The target is a 4-oxalocrotonate tautomerase-like domain-containing protein from Streptomycetaceae.

Target sequence: MPHIHIRHYPRDFTAEQLRAIDEAVTAAVTKTFATGEDTVSISVEPVSPEDWEAQVLSEIAARPDLLVKRPGYLNES

Starting minibinder: SSSAFFSDDEPPPIELYLVKEDGDGREYTFAAFFRVGGEPFLVLFSTDDGKAARAKAREVVKAIKEALERILSER

Computed backbone of the complex, before any changes:
Amino acid sequence: MPHIHIRHYPRDFTAEQLRAIDEAVTAAVTKTFATGEDTVSISVEPVSPEDWEAQVLSEIAARPDLLVKRPGYLNES
Amino acid sequence: SSSAFFSDDEPPPIELYLVKEDGDGREYTFAAFFRVGGEPFLVLFSTDDGKAARAKAREVVKAIKEALERILSER
């Protein structure tokens, strides 16, 4: 059962924008995975810029052995 | 500042990583990073369709990025 969780910087998505996201994601998943729309779940979560690096790193670094490439936006210098 | 998030030798604008595999190896979670209008997005995509899932996940995440570009460009 495919689940899509989208994190983004805070912004006010309108109901129309959220519906458009739902439509696009659901259409892509159902087409690509040949699955029914009822199997697709989507969540959208705002994350502040101050919390962004920590939350993203915690998701990726929980299993660093699975990480194939570090994201360039983290800029680890 | 680092403006190199997309500009490393990356033909695709989207970075996709496998970040979790369930104990049975039947559920996979991918993390995808991309920018829309200069803002970063992180998409976690979980699926139980193993080996082909990376290519399929890439197609889905590409569609998500393109939709966000349309939705957010002037709305």

All structures and binding effects here are computed, not measured, and may be mistaken.

## Variant 1

Ser2Pro and Phe5Leu in the binder's first helix, with Glu15Arg in its first strand, leave computed binding about level with the starting design, which remains the baseline. Positions 2 and 5 make no lasting contact before or after. Glu15 only grazes target Lys69, Pro71 and Gly72, so arginine gives up little by losing that touch.

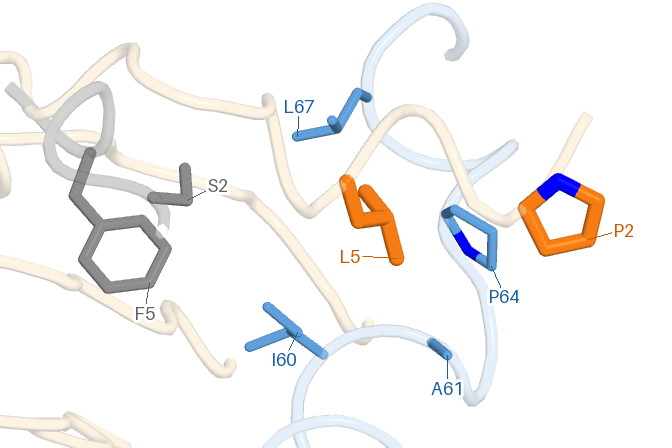
Phe5Leu and Ser2Pro, with the old binder overlaid on the new pose: old side chains gray, new ones orange, and target Ile60, Ala61, Pro64 and Leu67 blue. Here and below, any dashes link polar atoms that lie close in one sampled model; some don't hold up in repeat predictions, and the text doesn't count them.

## Variant 2

With Phe5Met, Phe33Trp and Lys56Arg, the modelled interaction is essentially unchanged. On the binder's second strand, tryptophan loses the phenylalanine's contacts with target Ile60 and Tyr73. On its second helix, Arg56 stays against target Thr32 and Phe33 and adds a hydrogen bond to the Thr32 backbone, which may offset the loss. Met5 stays off the interface.

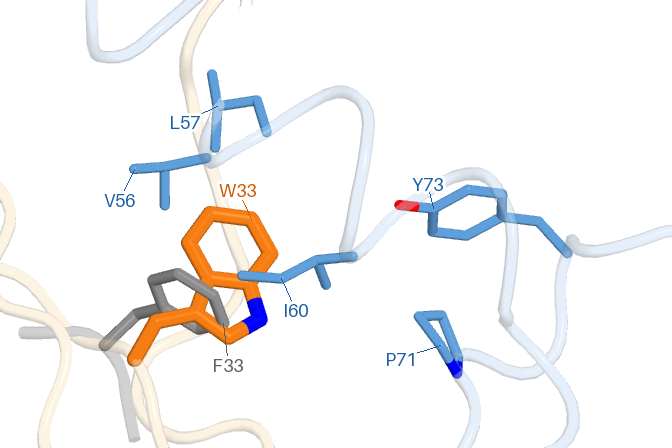
Phe33Trp with target Val56, Ile60 and Tyr73.

## Variant 3

Phe33Ile with Pro40Glu comes out behind in the prediction. Binder Ile33 keeps target Ile60 and trades Tyr73 for Val56. On the third strand, Glu40 retains proline's contacts with target Tyr9 and Trp52 and adds hydrogen bonds to both. The contacts do not explain the drop, though a rigid, nonpolar proline may suit these aromatic neighbours better than a flexible, charged residue.

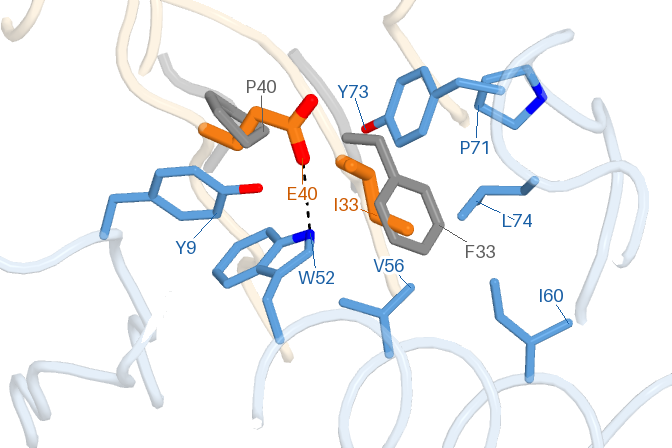
Pro40Glu and Phe33Ile with target Tyr9, Trp52, Val56 and Ile60.

## Variant 4

Phe5Leu, Tyr17Trp and Leu42Ser hold computed binding steady. On the first strand, Trp17 keeps tyrosine's contacts with target Leu67 and Lys69 through Pro71, reaches Ile60 and hydrogen-bonds to the Lys69 backbone. On the third, Ser42 loses leucine's packing against target Arg7 and Val56 but preserves the backbone hydrogen bond to Arg7. Gain and loss may cancel, or both may matter little.

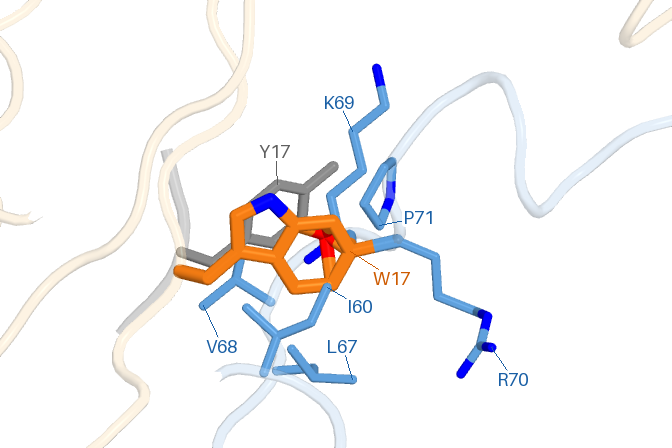
Tyr17Trp with target Ile60, Leu67, Lys69 and Pro71.

## Variant 5

The prediction puts Glu15Arg, Phe33Leu and Leu42Ser on a par with the baseline. Binder Arg15 brings a positive charge near target Lys69, and Leu33 only brushes target Ile60 and Tyr73, where phenylalanine sits snugly. Ser42 again keeps its backbone bond to target Arg7, suggesting that strand pairing matters more here than the side chain.

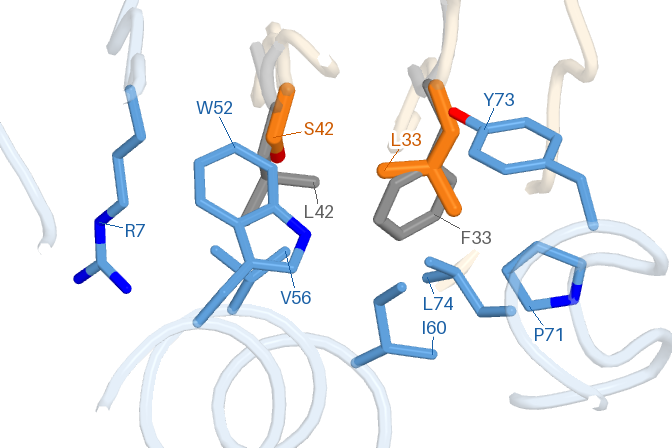
Leu42Ser and Phe33Leu with target Arg7, Trp52, Val56 and Ile60.

## Variant 6

With Phe45Ile and Thr47Val, both on the third strand, computed binding goes up, and this variant becomes the baseline. Ile45 stays against target Ile4 but lets go of target Phe33. Val47 keeps threonine's contact with that ring and adds target Pro2.

Both new residues are beta-branched, a shape that favors strands, and valine puts a methyl in place of a hydroxyl beside nonpolar neighbours. Either substitution could account for the gain.

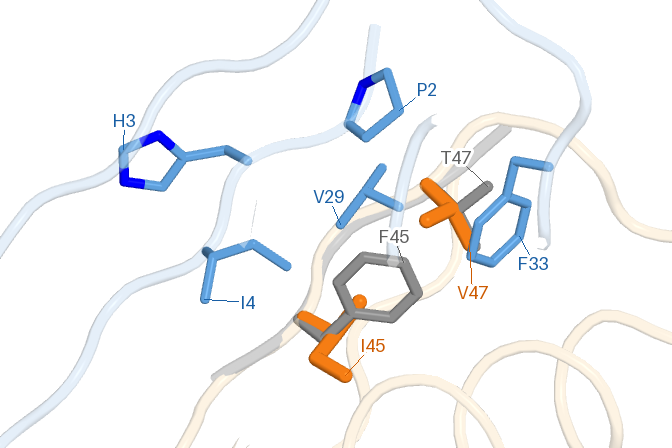
Phe45Ile and Thr47Val with target Pro2, Ile4 and Phe33.

## Variant 7

Val47Ala, Ala67Leu and Leu68Met leave the modelled interaction about where the new baseline has it. Ala47 loses target Pro2. On the second helix, Leu67 reaches target Ala20, Ile21 and Ala24, where alanine only skims Ala24, and Met68 adds target Ile6 while keeping Ile21. Fuller helix packing may compensate for the smaller strand residue.

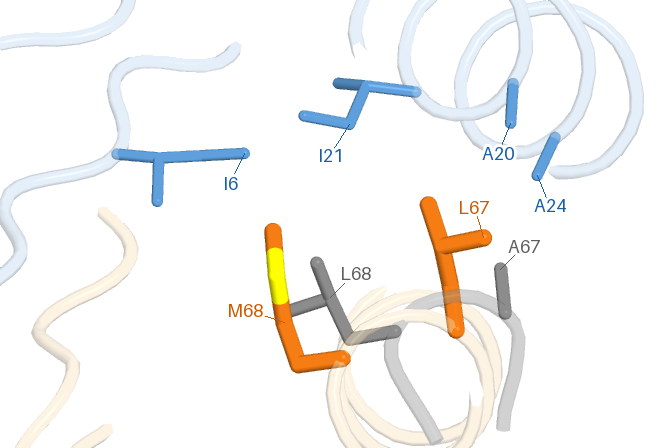
Ala67Leu and Leu68Met with target Ile6, Ala20, Ile21 and Ala24.

## Variant 8

Lys20Thr, Glu39His and Leu42His come out about even in the prediction. Thr20, on the first strand, drops a faint contact with target Leu66. On the third, His39 gives up glutamate's salt bridge to target Arg11, while His42 keeps the backbone bond to Arg7 and lies against Trp52 and Val56. The salt bridge appears dispensable in this combination.

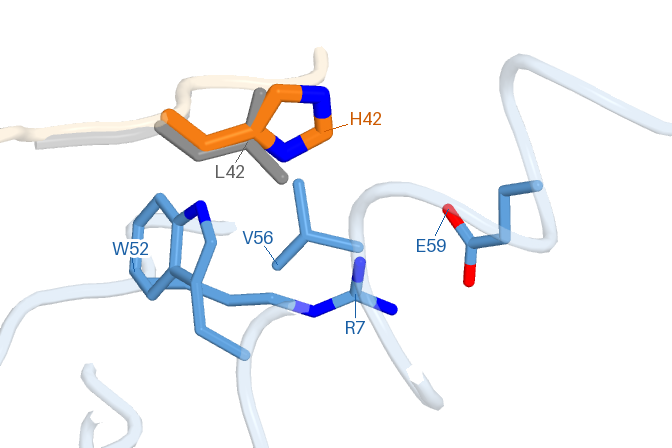
Leu42His with target Arg7, Trp52, Val56 and Glu59.

## Variant 9

After Leu18Phe, Phe33Leu and Leu42Ala, one on each strand, computed binding hardly moves. The pose shifts, and Phe18 meets target Leu66 more loosely than leucine does. Leu33 keeps target Ile60 but loses Val56 and Tyr73. Even alanine at 42 maintains the backbone bond to target Arg7 and the contact with Trp52, so a large side chain seems unnecessary there.

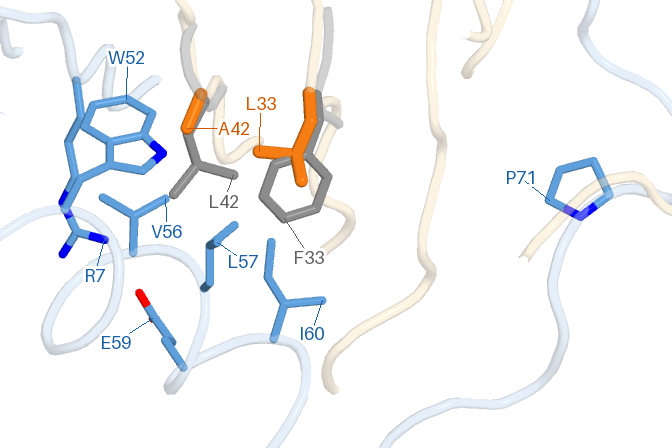
Leu42Ala and Phe33Leu with target Arg7, Trp52, Val56 and Ile60.

## Variant 10

With Ala53Val, Lys56Trp and Ile71Gln, all on the second helix, the modelled interaction gets weaker. Val53 loses a light touch on target Phe33, and Trp56 covers target Thr32 and Phe33 as lysine does. Gln71 keeps isoleucine's neighbours, target Gln17, Ala20 and Ile21, and adds a hydrogen bond to Gln17. A polar amide on this largely nonpolar patch may be costly, but its effect cannot be separated from the other substitutions.

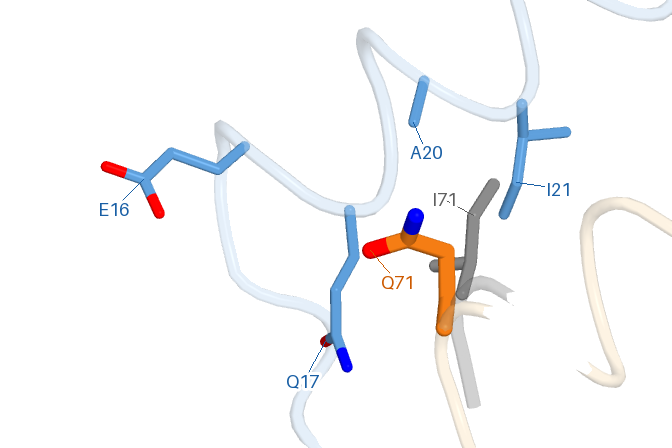
Ile71Gln with target Gln17, Ala20 and Ile21.

## Variant 11

Pro40Lys and Ile64Val send computed binding down. Lys40 forms a backbone hydrogen bond with target Tyr9 but loses proline's packing against Tyr9 and Trp52. Val64, on the second helix, still meets target Val25 and adds Ile6. As in variant 3, replacing proline with a charged residue is a plausible cause, though the smaller valine could contribute.

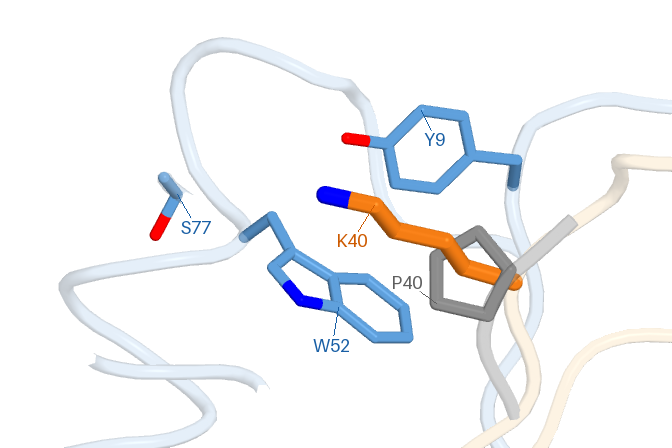
Pro40Lys with target Tyr9 and Trp52.

## Variant 12

Glu39Lys with Val60Ser roughly ties the baseline in the prediction. Lys39 loses the salt bridge to target Arg11. On the second helix, Ser60 exchanges valine's packing against target Ala28, Val29, Thr32 and Phe33 for a hydrogen bond to Thr32. The contacts do not explain why so much lost packing is tolerated.

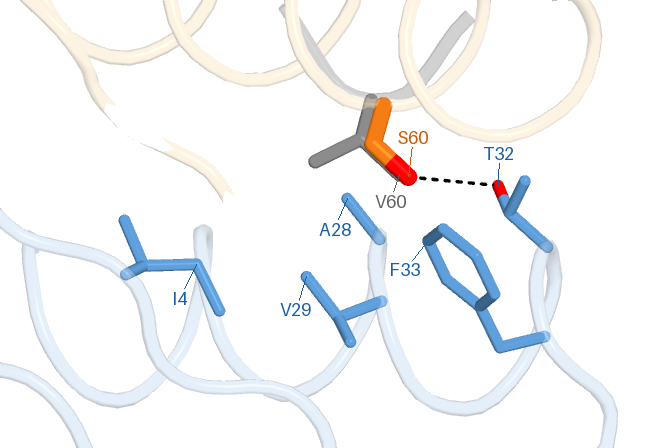
Val60Ser with target Ala28, Val29, Thr32 and Phe33.

## Variant 13

Ile45Leu and Ser46Phe make no clear difference to the modelled interaction. Leu45 rests against target Ile4 as isoleucine does. Phe46 keeps serine's backbone bond to target His3 and adds packing against that residue, but the extra contact on the third strand brings no evident benefit in this pair.

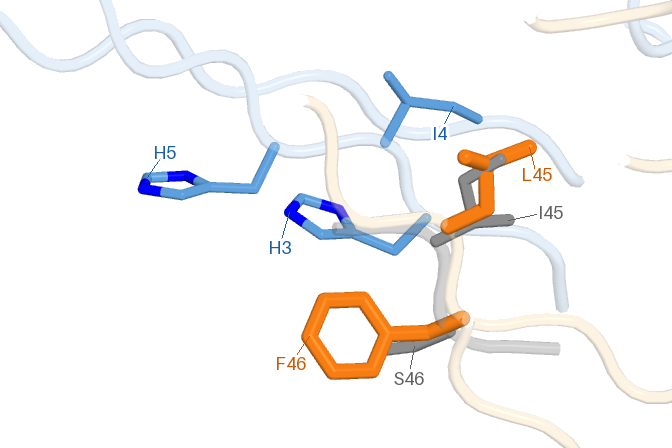
Ser46Phe and Ile45Leu with target His3, Ile4 and His5.

## Variant 14

With Leu42Asn, Ala63Leu and Ile71Phe, computed binding stays much the same. Asn42 adds a hydrogen bond to target Arg7 alongside the backbone pairing. On the second helix, Leu63 firms up alanine's marginal contact with target Ala28, while Phe71 keeps target Ala20 and Ile21 but loses Gln17. Taken with variant 10, this fits a preference for a nonpolar residue at 71.

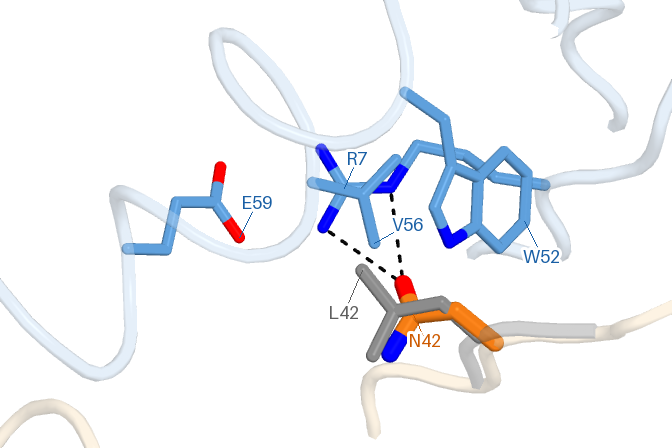
Leu42Asn with target Arg7, Trp52 and Val56.

## Variant 15

Glu39Val, Pro40Lys and Leu42Phe, all on the third strand, come out behind in the prediction. Val39 replaces the salt bridge with packing against target Tyr9 and Arg11. Lys40 stays against target Tyr9 and Trp52, hydrogen-bonds to the Tyr9 and Tyr73 backbones and forms a salt bridge with Glu76. Phe42 extends to target Val56 and Glu59. These richer contacts do not account for the result, but the loss of Pro40 again accompanies a decline.

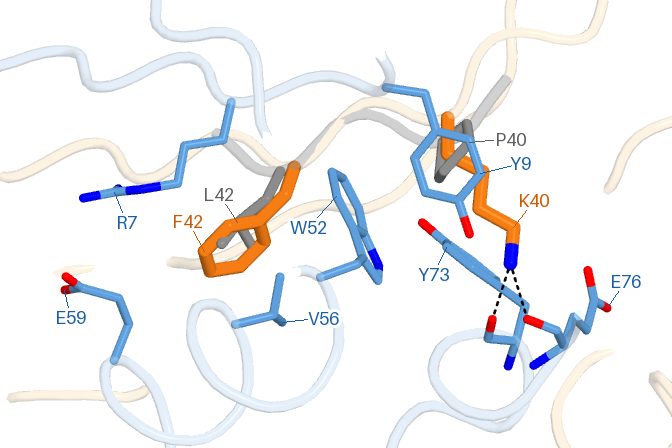
Leu42Phe and Pro40Lys with target Arg7, Tyr9, Trp52, Tyr73 and Glu76.

## Variant 16

With Ser2Pro, Phe33Leu and Ser46Ile, the modelled interaction gets stronger, and all three join the baseline. Binder Pro2 has no lasting target contact. Leu33 meets target Trp52 in place of Val56, Ile60 and Tyr73. Ile46 keeps the backbone bond to target His3 and also nestles against that residue.

Ser2Pro and Phe33Leu each appear in earlier neutral variants, which points toward Ser46Ile without isolating it. Phenylalanine at 46 also reaches His3, with no gain, so isoleucine's branched shape may matter more than the contact alone.

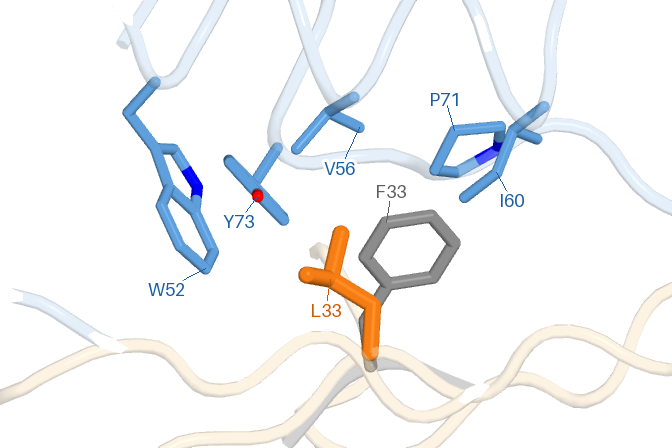
Phe33Leu with target Trp52, Val56, Ile60 and Tyr73.

## What the predictions favor

Variant 16 is the best design overall. It carries Ser2Pro, Phe33Leu, Phe45Ile, Ser46Ile and Thr47Val, and comes out ahead of the start in the prediction, with a confidently modelled interface.

Final sequence: SPSAFFSDDEPPPIELYLVKEDGDGREYTFAALFRVGGEPFLVLIIVDDGKAARAKAREVVKAIKEALERILSER

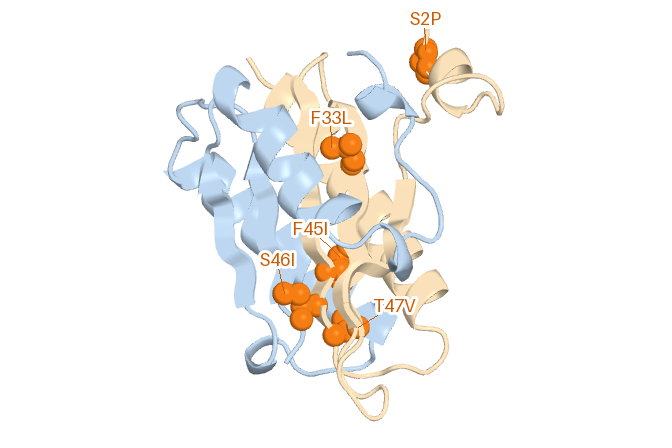
The final complex, with the target pale blue, the binder pale orange and the substituted side chains as orange spheres.

The predictions favor a binder whose third strand pairs with the target's, through backbone bonds from positions 42, 44 and 46 to target Arg7, His5 and His3. Both gains place nonpolar, beta-branched residues within positions 45 to 47, facing target Pro2, His3, Ile4 and Phe33. Position 42 accepts small and polar side chains while the pairing holds. Proline is favored at 40, beside target Tyr9 and Trp52: every variant with a charged replacement falls behind, although each carries other substitutions too.

The binder's second helix supplies the other main surface, with Val60, Ile64, Leu68 and Ile71 along the target helix from Gln17 to Phe33. Serine is tolerated at 60, but it looks safer to keep 71 nonpolar and to avoid the combination of Val53, Trp56 and Gln71. Neither the Glu39 salt bridge nor an aromatic residue at binder position 33 appears essential, and extra bulk or hydrogen bonds do not reliably raise computed binding.